The target is a SiaC family regulatory phosphoprotein domain-containing protein from Bacteroidota, possibly a single domain of it: MEDLFVQGTDSLPNISFRISGELKITGRALPEDANAFFRPLLDWLRDFSADEINIEFNLDYFNTSVSKQLLDMFKIIEGNPANKVINIKWMYEDGDDEMLESGEIYSEMLKRFHFTFHKYAEIIE

The starting binder is a nanobody (VHH) of 123 residues: QVQLQESGGGLVQAGGSLRLSCAASGRNSSLDAMGWFRQAPGKEREFVTAIIIDSGITNYADSVKGRFTISRDNAKNTAYLQMNSLKPEDTAVYYCAGVQVSEGGRGLLTRYWGQGTQVTVSS

In silico complex, binder last:
């Protein structure tokens, strides 16, 4: 199996899923059809395993349909016993208490994941 | 806002069983997940179990796995916690938790709490 890359847009996230276990999802997630967008990602993750998985999660916006896909995605990773150590960096903008709270809720549902929460500053130009 | 009401707590001997219920009501009472937390005297609130409403996928804390079972009745908007083989260390206030997508349009998750119900397991 090969690394999975998806180039993002203003409304679709950048995806970098490496067979090494380095997984990144960044940007903004507002696909018109969340099932269609996530299906190849979920299929890739079903075939994938690594001793150590390191996830960078950095979405500044996503909708309800993406929320449900993200939970399924995380559960696929958690449910595979060949994935021995699962770390996730949950990134959020300073002052975005809703994103932080959402990450805390996911951490309560995904007990095999070791969450770290990383605040970043708003960029003012 | 969704309101959560627990019932079914009480006093039971070690090895016994209890069944807790949590009914969700109020405007926009449709939940994406439901679960149970507990808080023993002098300790922080800890996760016990959760169920994802649409898929039925469950998760359990290691300390209760094999003894506790979460289920749901979507028609009644209610979650149940069957607690078997109870131990004195299961003594706590049990809080129902509901998870709902935020109404702010961002698809973020928000958690709601019930008032709690006391479970006491005597040795």
């Amino acid at each position: 199996m090969e690394d999975l890359f998806v180039q993002g847009t203003d409304s679709l996230p950048n995806i970098s899923f490496r067979i090494s276990g380095e997984l990144k999802i960044t940007g903004r997630a507002l696909p018109e059809d969340a099932n269609a967008f996530f299906r190849p990602l979920l299929d890739w993750l079903r075939d994938f395993s690594a001793d150590e998985i390191n996830i960078e999660f950095n979405l500044d916006y996503f909708n309800t349909s993406v929320s449900k896909q993200l939970l399924d995605m995380f559960k696929i990773i958690e449910g595979n016993p060949a994935n021995k150590v699962i770390n996730i960096k949950w990134m959020y903008e300073d002052g975005d208490d809703e994103m932080l709270e959402s990450g805390e809720i996911y951490s309560e549902m995904l007990k095999r994941f070791h969450f770290t929460f990383h605040k970043y500053a708003e960029i003012i130009e | 806002q969704v309101q959560l009401q627990e019932s079914g707590g009480g006093l039971v001997q070690a090895g016994g069983s209890l069944r807790l219920s949590c009914a969700a009501s109020g405007r926009n009472s449709s939940l994406d997940a439901m679960g149970w937390f507990r808080q023993a005297p002098g300790k922080e609130r800890e996760f016990v179990t959760a169920i994802i409403i649409d898929s039925g996928i469950t998760n359990y804390a290691d300390s209760v796995k094999g003894r506790f079972t979460i289920s749901r009745d979507n028609a009644k908007n209610t979650a149940y916690l069957q607690m078997n083989s109870l131990k004195p260390e299961d003594t706590a206030v049990y809080y129902c938790a509901g998870v709902q997508v935020s109404e702010g349009g961002r698809g973020l998750l928000t958690r709601y709490w019930g008032q709690g119900t006391q479970v006491t397991v005597s040795s």

Numbering is sequential along each chain. The site is mostly helical. It includes a target stretch from T64 to G79, another from E98 to M109, and loop residues D60 to N63 and D96. The binder's CDR3 spans both stretches, CDR1 and CDR2 meet the first, and framework residues rest against the second.

All structures and binding outcomes here are computed, not measured. Each step makes one or more swaps in the template, the best binder up to that point.

## Step 1: R111L

In CDR3, R111 packs against target I105 and forms a salt bridge with target E108. Judged against the starting template, the R111L variant's predicted hold on the target is far firmer. L111 touches both residues without the salt bridge, and a few contacts elsewhere lapse. A compact nonpolar side chain probably suits I105 well enough to outweigh the lost charge pair. R111L enters the template.

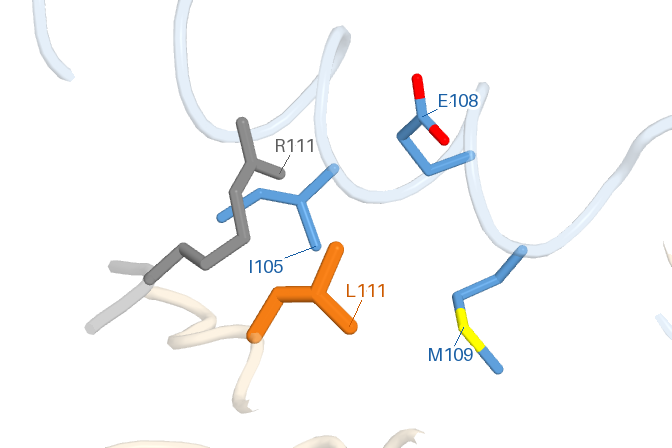
R111L beside target I105, E108 and M109, with the old side chain in gray, the new one in orange and target residues in blue. Here and below, any dashes link polar atoms that lie close in one sampled model; a bond that most other predictions lack is treated as absent in the text.

## Step 2: L111M

The newly placed L111 lies against target I105 and E108. Carrying L111M, the modelled complex appears less stable than the template's. Methionine keeps both partners and nearby binder residues gain contacts, so the contacts do not explain the decline. Its more flexible chain may cost more to hold in place. Leucine stays.

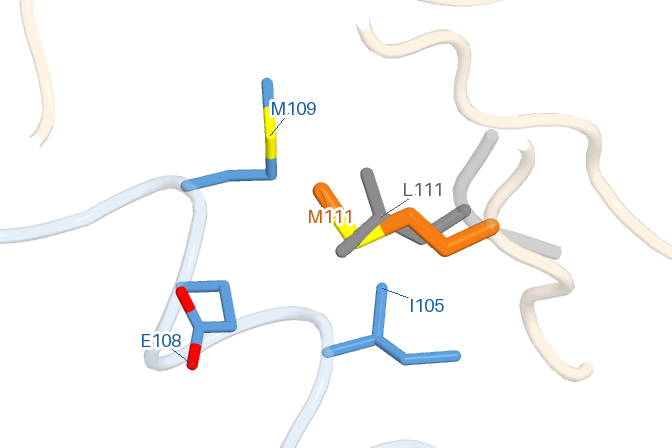
L111M with target I105, E108 and M109.

## Step 3: S55Y

S55, in CDR2, hydrogen-bonds to target D72. The expected effect of S55Y on affinity is strongly detrimental. Tyrosine rests on D72 without that bond, and binder I57 loses touch with target D72 and I76. Despite some gains elsewhere, the ring seems too large for a spot where a short hydroxyl reaches the carboxylate. The swap is dropped.

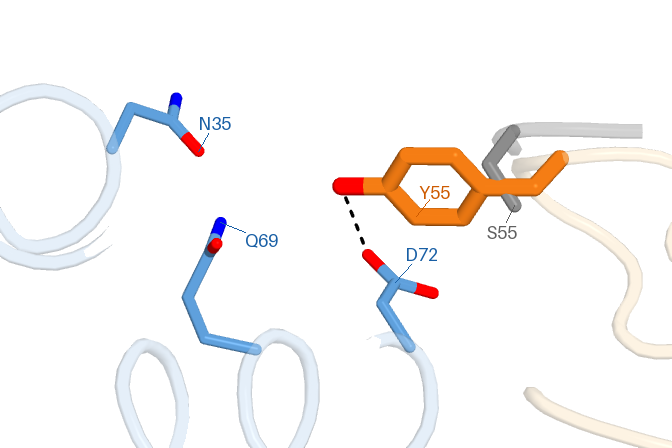
S55Y with target N35, Q69 and D72.

## Step 4: R106P

From CDR3, R106 hydrogen-bonds to the backbone of target D60, lies on Y61 and forms salt bridges with D96 and E98. The binder with R106P is predicted to underperform the template. Only the Y61 contact survives. Proline has neither the charge nor the hydrogen-bond donors to serve this acidic patch, which probably accounts for the loss. Arginine is kept.

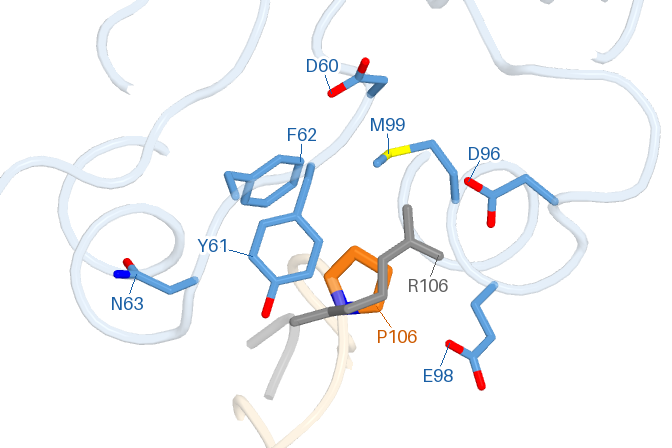
R106P with target D60, Y61, D96 and E98.

## Step 5: R106Y+L108V+L109N

Three CDR3 residues change: R106 at the acidic patch, L108 against target E98, and L109 against target I105 and Y106. Relative to the template, the combination is computed to strongly disfavor complex formation. No reliable binding mode emerges. Removing a charge and nonpolar bulk together is a plausible cause, but the swaps cannot be separated. None is retained.

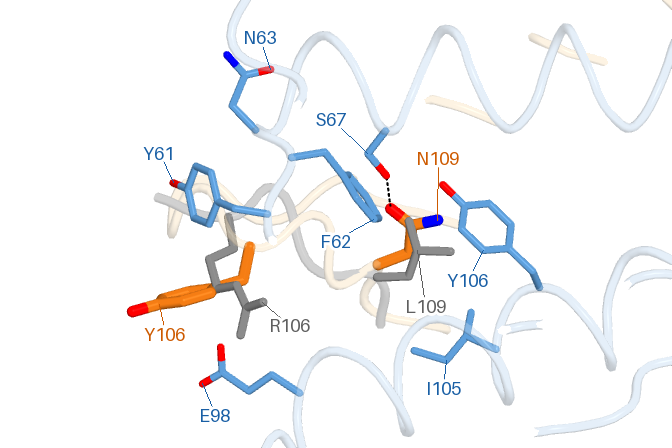
R106Y and L109N with target Y61, E98, I105 and Y106.

## Step 6: L108F

In the template, L108 of CDR3 packs only against target E98. L108F is likely an improvement in predicted binding. The ring reaches target E98, M99 and S102, while binder L109 picks up target M109 and binder N59 bonds to target E78. Leucine also reaches M99 and S102 in some models, so the advantage may lie in how fully a flat, nonpolar ring covers them. L108F joins R111L in the template.

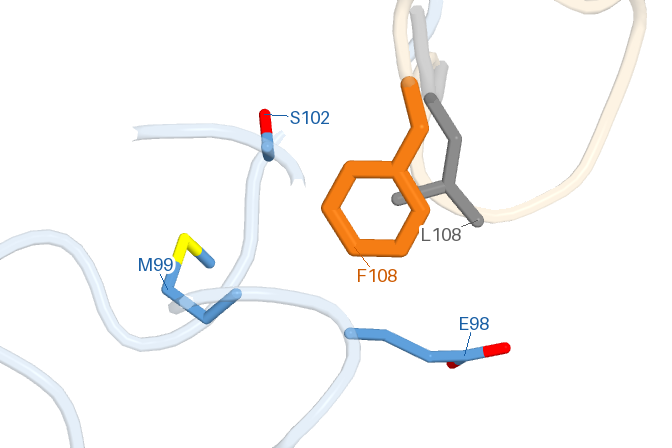
L108F with target E98, M99 and S102.

## Step 7: E103D+F108L+L111Q

Within CDR3, E103 grazes target T64, F108 covers target E98, M99 and S102, and L111 now touches target E108. Compared with the template, this variant's modelled grip is far looser. D103 and L108 keep their predecessors' partners, Q111 lies on target I105, and CDR2 loses contacts with target K75 and I76. Giving up both earlier gains probably matters, although no swap is isolated here. The template stands.

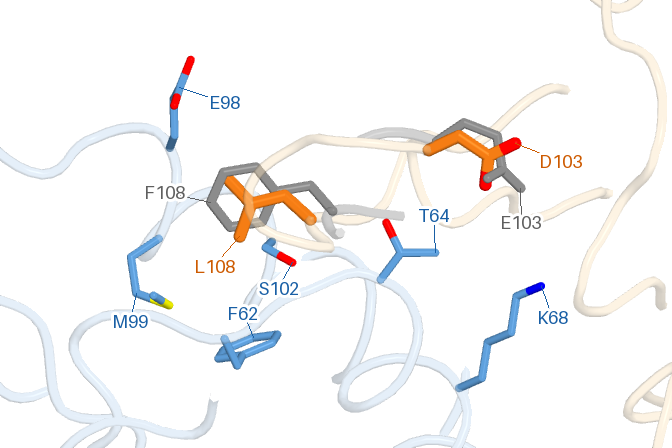
F108L and E103D with target T64, E98, M99 and S102.

## Step 8: F108Y

This swap adds a hydroxyl to the ring lying over target E98, M99 and S102. With F108Y, the predicted complex appears less stable than the template's. Tyrosine retains only E98, and contacts elsewhere shift in both directions. The polar tip may fit poorly near the nonpolar M99 and displace the ring. Phenylalanine remains.

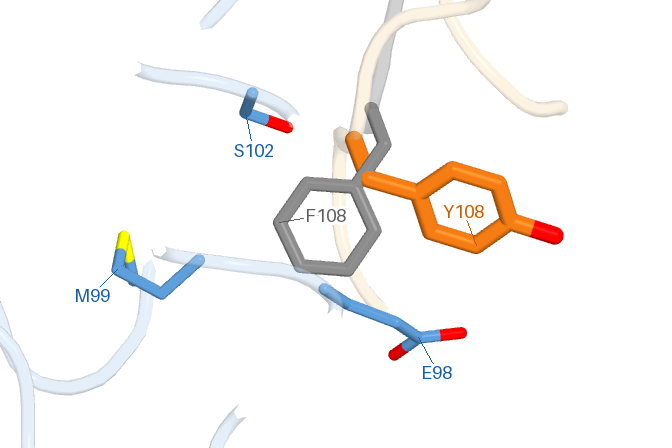
F108Y with target E98, M99 and S102.

## Step 9: N28G

N28, in CDR1, has no persistent contact with the target. No appreciable effect of N28G on affinity is expected. Glycine makes no lasting contact either, consistent with a position outside the interface. The template keeps N28.

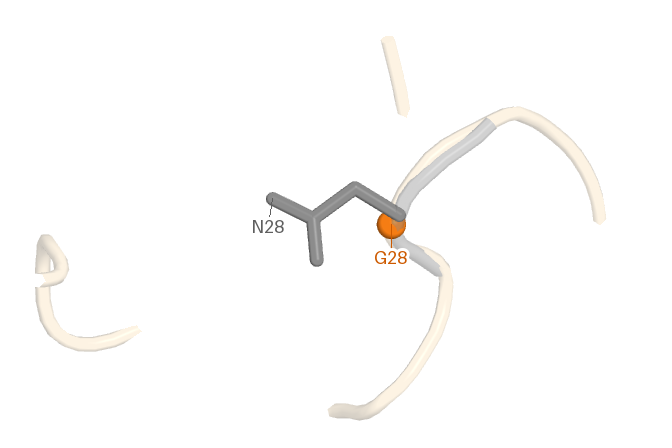
N28G, with no target residue near enough to be drawn.

## Step 10: S55G+V101F+E103D

S55 of CDR2 bonds to target D72. In CDR3, V101 sits against target T64, S67 and K68, and E103 brushes T64. The binder with all three swaps is predicted to fall far short of the template. It has no dependable pose from which to read contacts. The missing hydroxyl at 55 or the added bulk at 101 could each contribute. All three are discarded.

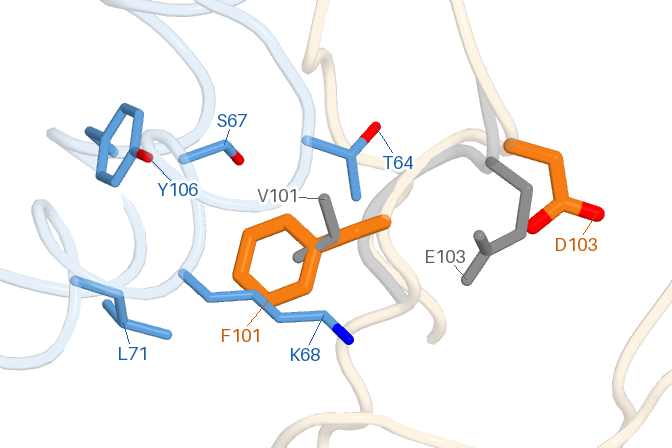
V101F and E103D with target T64, S67, K68 and L71.

## Step 11: L109G

L109, in CDR3, packs against target I105, Y106 and M109. In the model, L109G seems to disfavor complex formation heavily relative to the template. Again no pose can be trusted. Glycine removes the side chain from a hydrophobic cluster and may also slacken the loop, suggesting that L109 is an anchor. This fits step 5, which also replaces it. Leucine is retained.

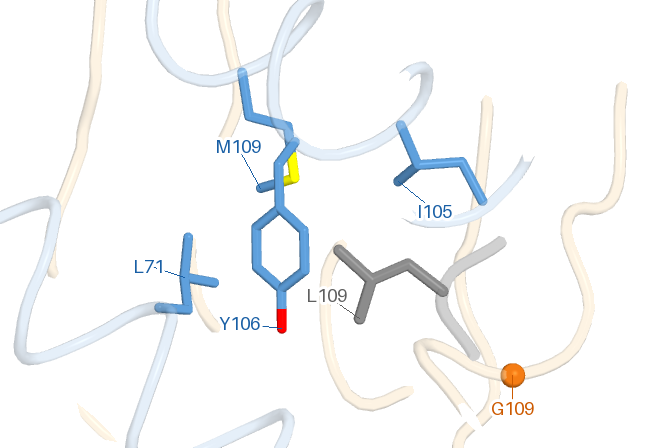
L109G with target L71, I105, Y106 and M109.

## Step 12: G107S

G107 of CDR3 hydrogen-bonds through its backbone to target S67. G107S is likely a major setback for predicted binding. Serine bonds to S67 and the backbone of target F62, and touches F62 and N63, but binder F108 loses target E98 and binder L109 loses target M109. Even a small side chain may push the loop out of place, so the new bonds bring no net benefit. Glycine stays.

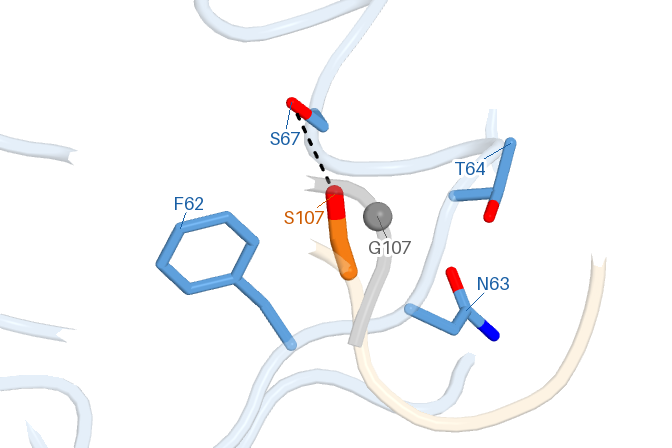
G107S with target F62, N63, T64 and S67.

## Step 13: I57N

I57, in CDR2, rests on target D72 and I76. Judged against the template, I57N has a far weaker predicted hold on the target. Asparagine hydrogen-bonds to D72 but gives up the packing. An exposed carboxylate is already well solvated, so the bond probably repays little of the hydrophobic contact lost at I76. The swap is not kept.

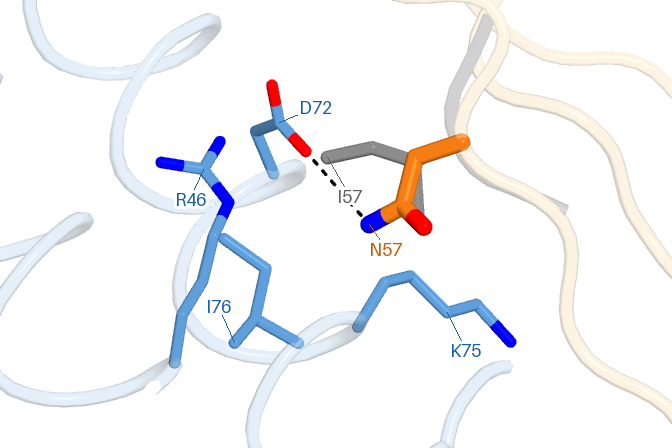
I57N with target D72, K75 and I76.

## Step 14: G105F

G105, in CDR3, makes a backbone hydrogen bond to target Y61. Carrying G105F, the computed complex appears less stable than the template's. The bond persists, but the ring finds no partner and binder L109 slips from target M109. The loop may depend on backbone angles that glycine adopts most easily. The template is unchanged.

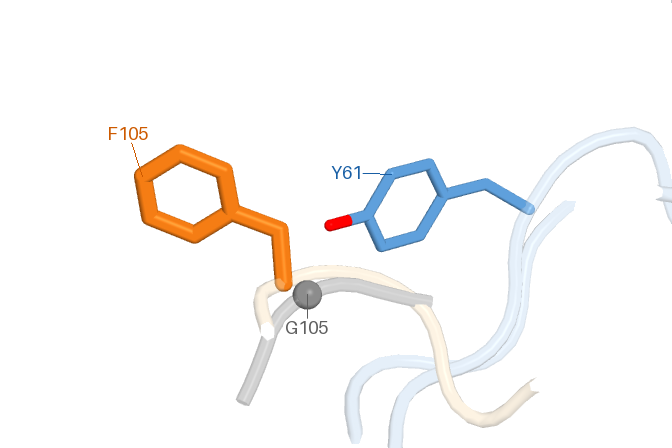
G105F with target Y61.

## Step 15: V101F+E103D+F108L

These CDR3 swaps replace V101 against target T64, S67 and K68, E103 at the edge of T64, and F108 over E98, M99 and S102. The expected effect on affinity is highly unfavorable. F101 adds target L71, but D103 has no stable contact, L108 keeps only E98, and binder G104 loses its backbone bond to T64. Undoing L108F probably contributes, and the other two swaps are never tested alone. The set is dropped.

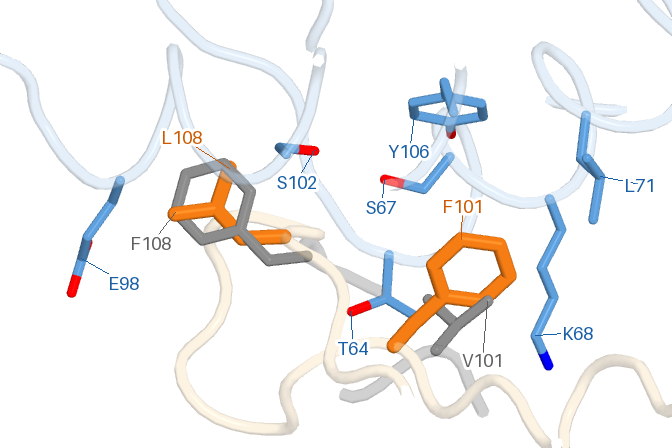
V101F and F108L with target T64, K68, L71, E98 and S102.

## Step 16: I57T

Threonine replaces the CDR2 isoleucine that packs on target D72 and I76. The I57T binder is predicted to underperform the template. Like asparagine, threonine trades that packing for a hydrogen bond to D72. Its milder penalty may reflect the branched shape and methyl group it shares with isoleucine. I57 remains.

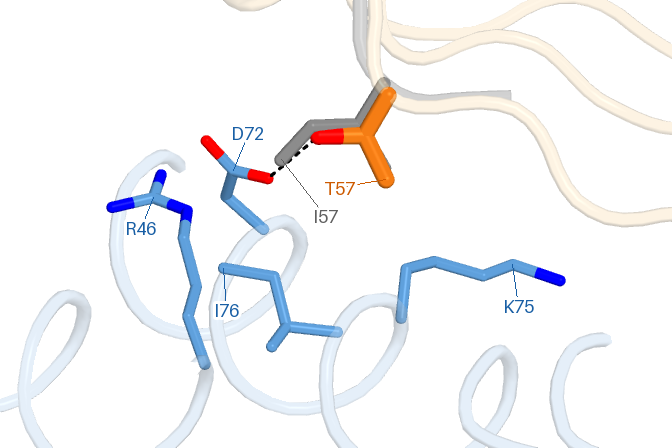
I57T with target D72, K75 and I76.

## Step 17: G105L

Leucine replaces the CDR3 glycine whose backbone bonds to target Y61. Relative to the template, G105L is modelled as disfavoring complex formation. The bond holds, but the side chain adds no contact, and among other shifts binder R106 loses its salt bridge to target E98. As with phenylalanine, bulk here seems to disturb the loop without compensation. G105 is kept.

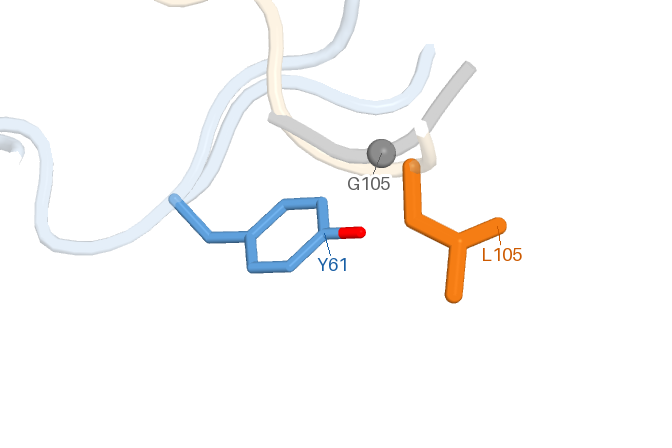
G105L with target Y61.

## Step 18: L31I+A33L+D54S

L31 and A33 in CDR1 make no consistent target contact, and D54 in CDR2 only skims target K68. Together, the swaps are likely an improvement in predicted affinity. L33 packs on target L71 and K75, whereas I31 and S54 have no steady partner. Elsewhere, binder F37 takes over from L109 at target M109, and binder N59 bonds to target K75 in place of E78. Filling the space beside L71 is a plausible explanation, though A33L is not tested alone. All three are carried forward.

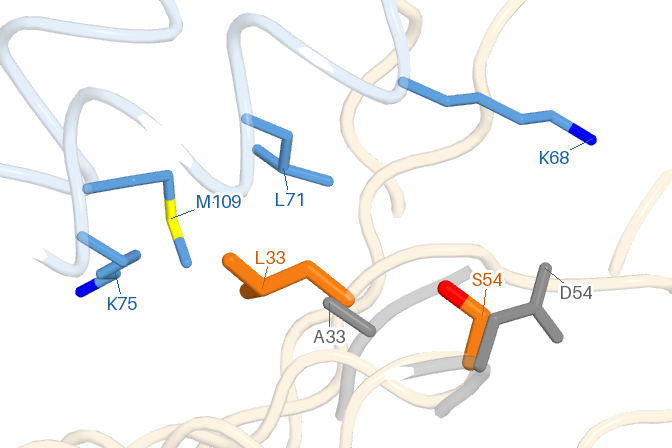
A33L and D54S with target K68, L71, K75 and M109.

## Final design and target preferences

The best design carries L31I+A33L+D54S+L108F+R111L: QVQLQESGGGLVQAGGSLRLSCAASGRNSSIDLMGWFRQAPGKEREFVTAIIISSGITNYADSVKGRFTISRDNAKNTAYLQMNSLKPEDTAVYYCAGVQVSEGGRGFLTLYWGQGTQVTVSS

It is predicted to bind far better than the starting nanobody, with a confidently modelled interface.

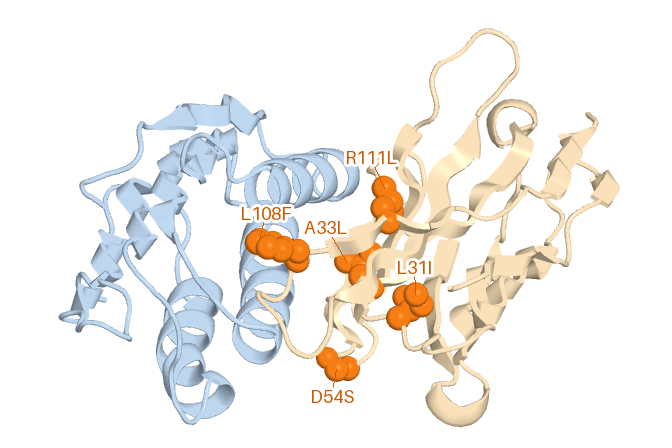
The final complex, with the target in pale blue, the binder in pale orange and side chains that differ from the start as orange spheres.

The predictions favor nonpolar CDR3 side chains along the target helix from E98 to M109: phenylalanine at binder position 108 over E98 and M99, leucine at 109 on I105 and Y106, and leucine at 111 on I105. They also favor arginine at 106 for the acidic patch around target D96, flanked by glycines at 105 and 107 whose backbones bond to target Y61 and S67.

On the other helix, the preference is for a small hydroxyl at binder position 55 facing target D72, isoleucine at 57 on target I76, and probably leucine at 33 against target L71 and K75. The salt bridge from binder D32 to target K68 is present at both start and finish but is untested.

The predictions argue against side chains at 105 or 107, a polar residue at 57, tyrosine at 55 or 108, methionine or arginine at 111, and removal of the R106 or L109 side chain. At this site, an extra hydrogen bond is not expected to make up for lost hydrophobic packing.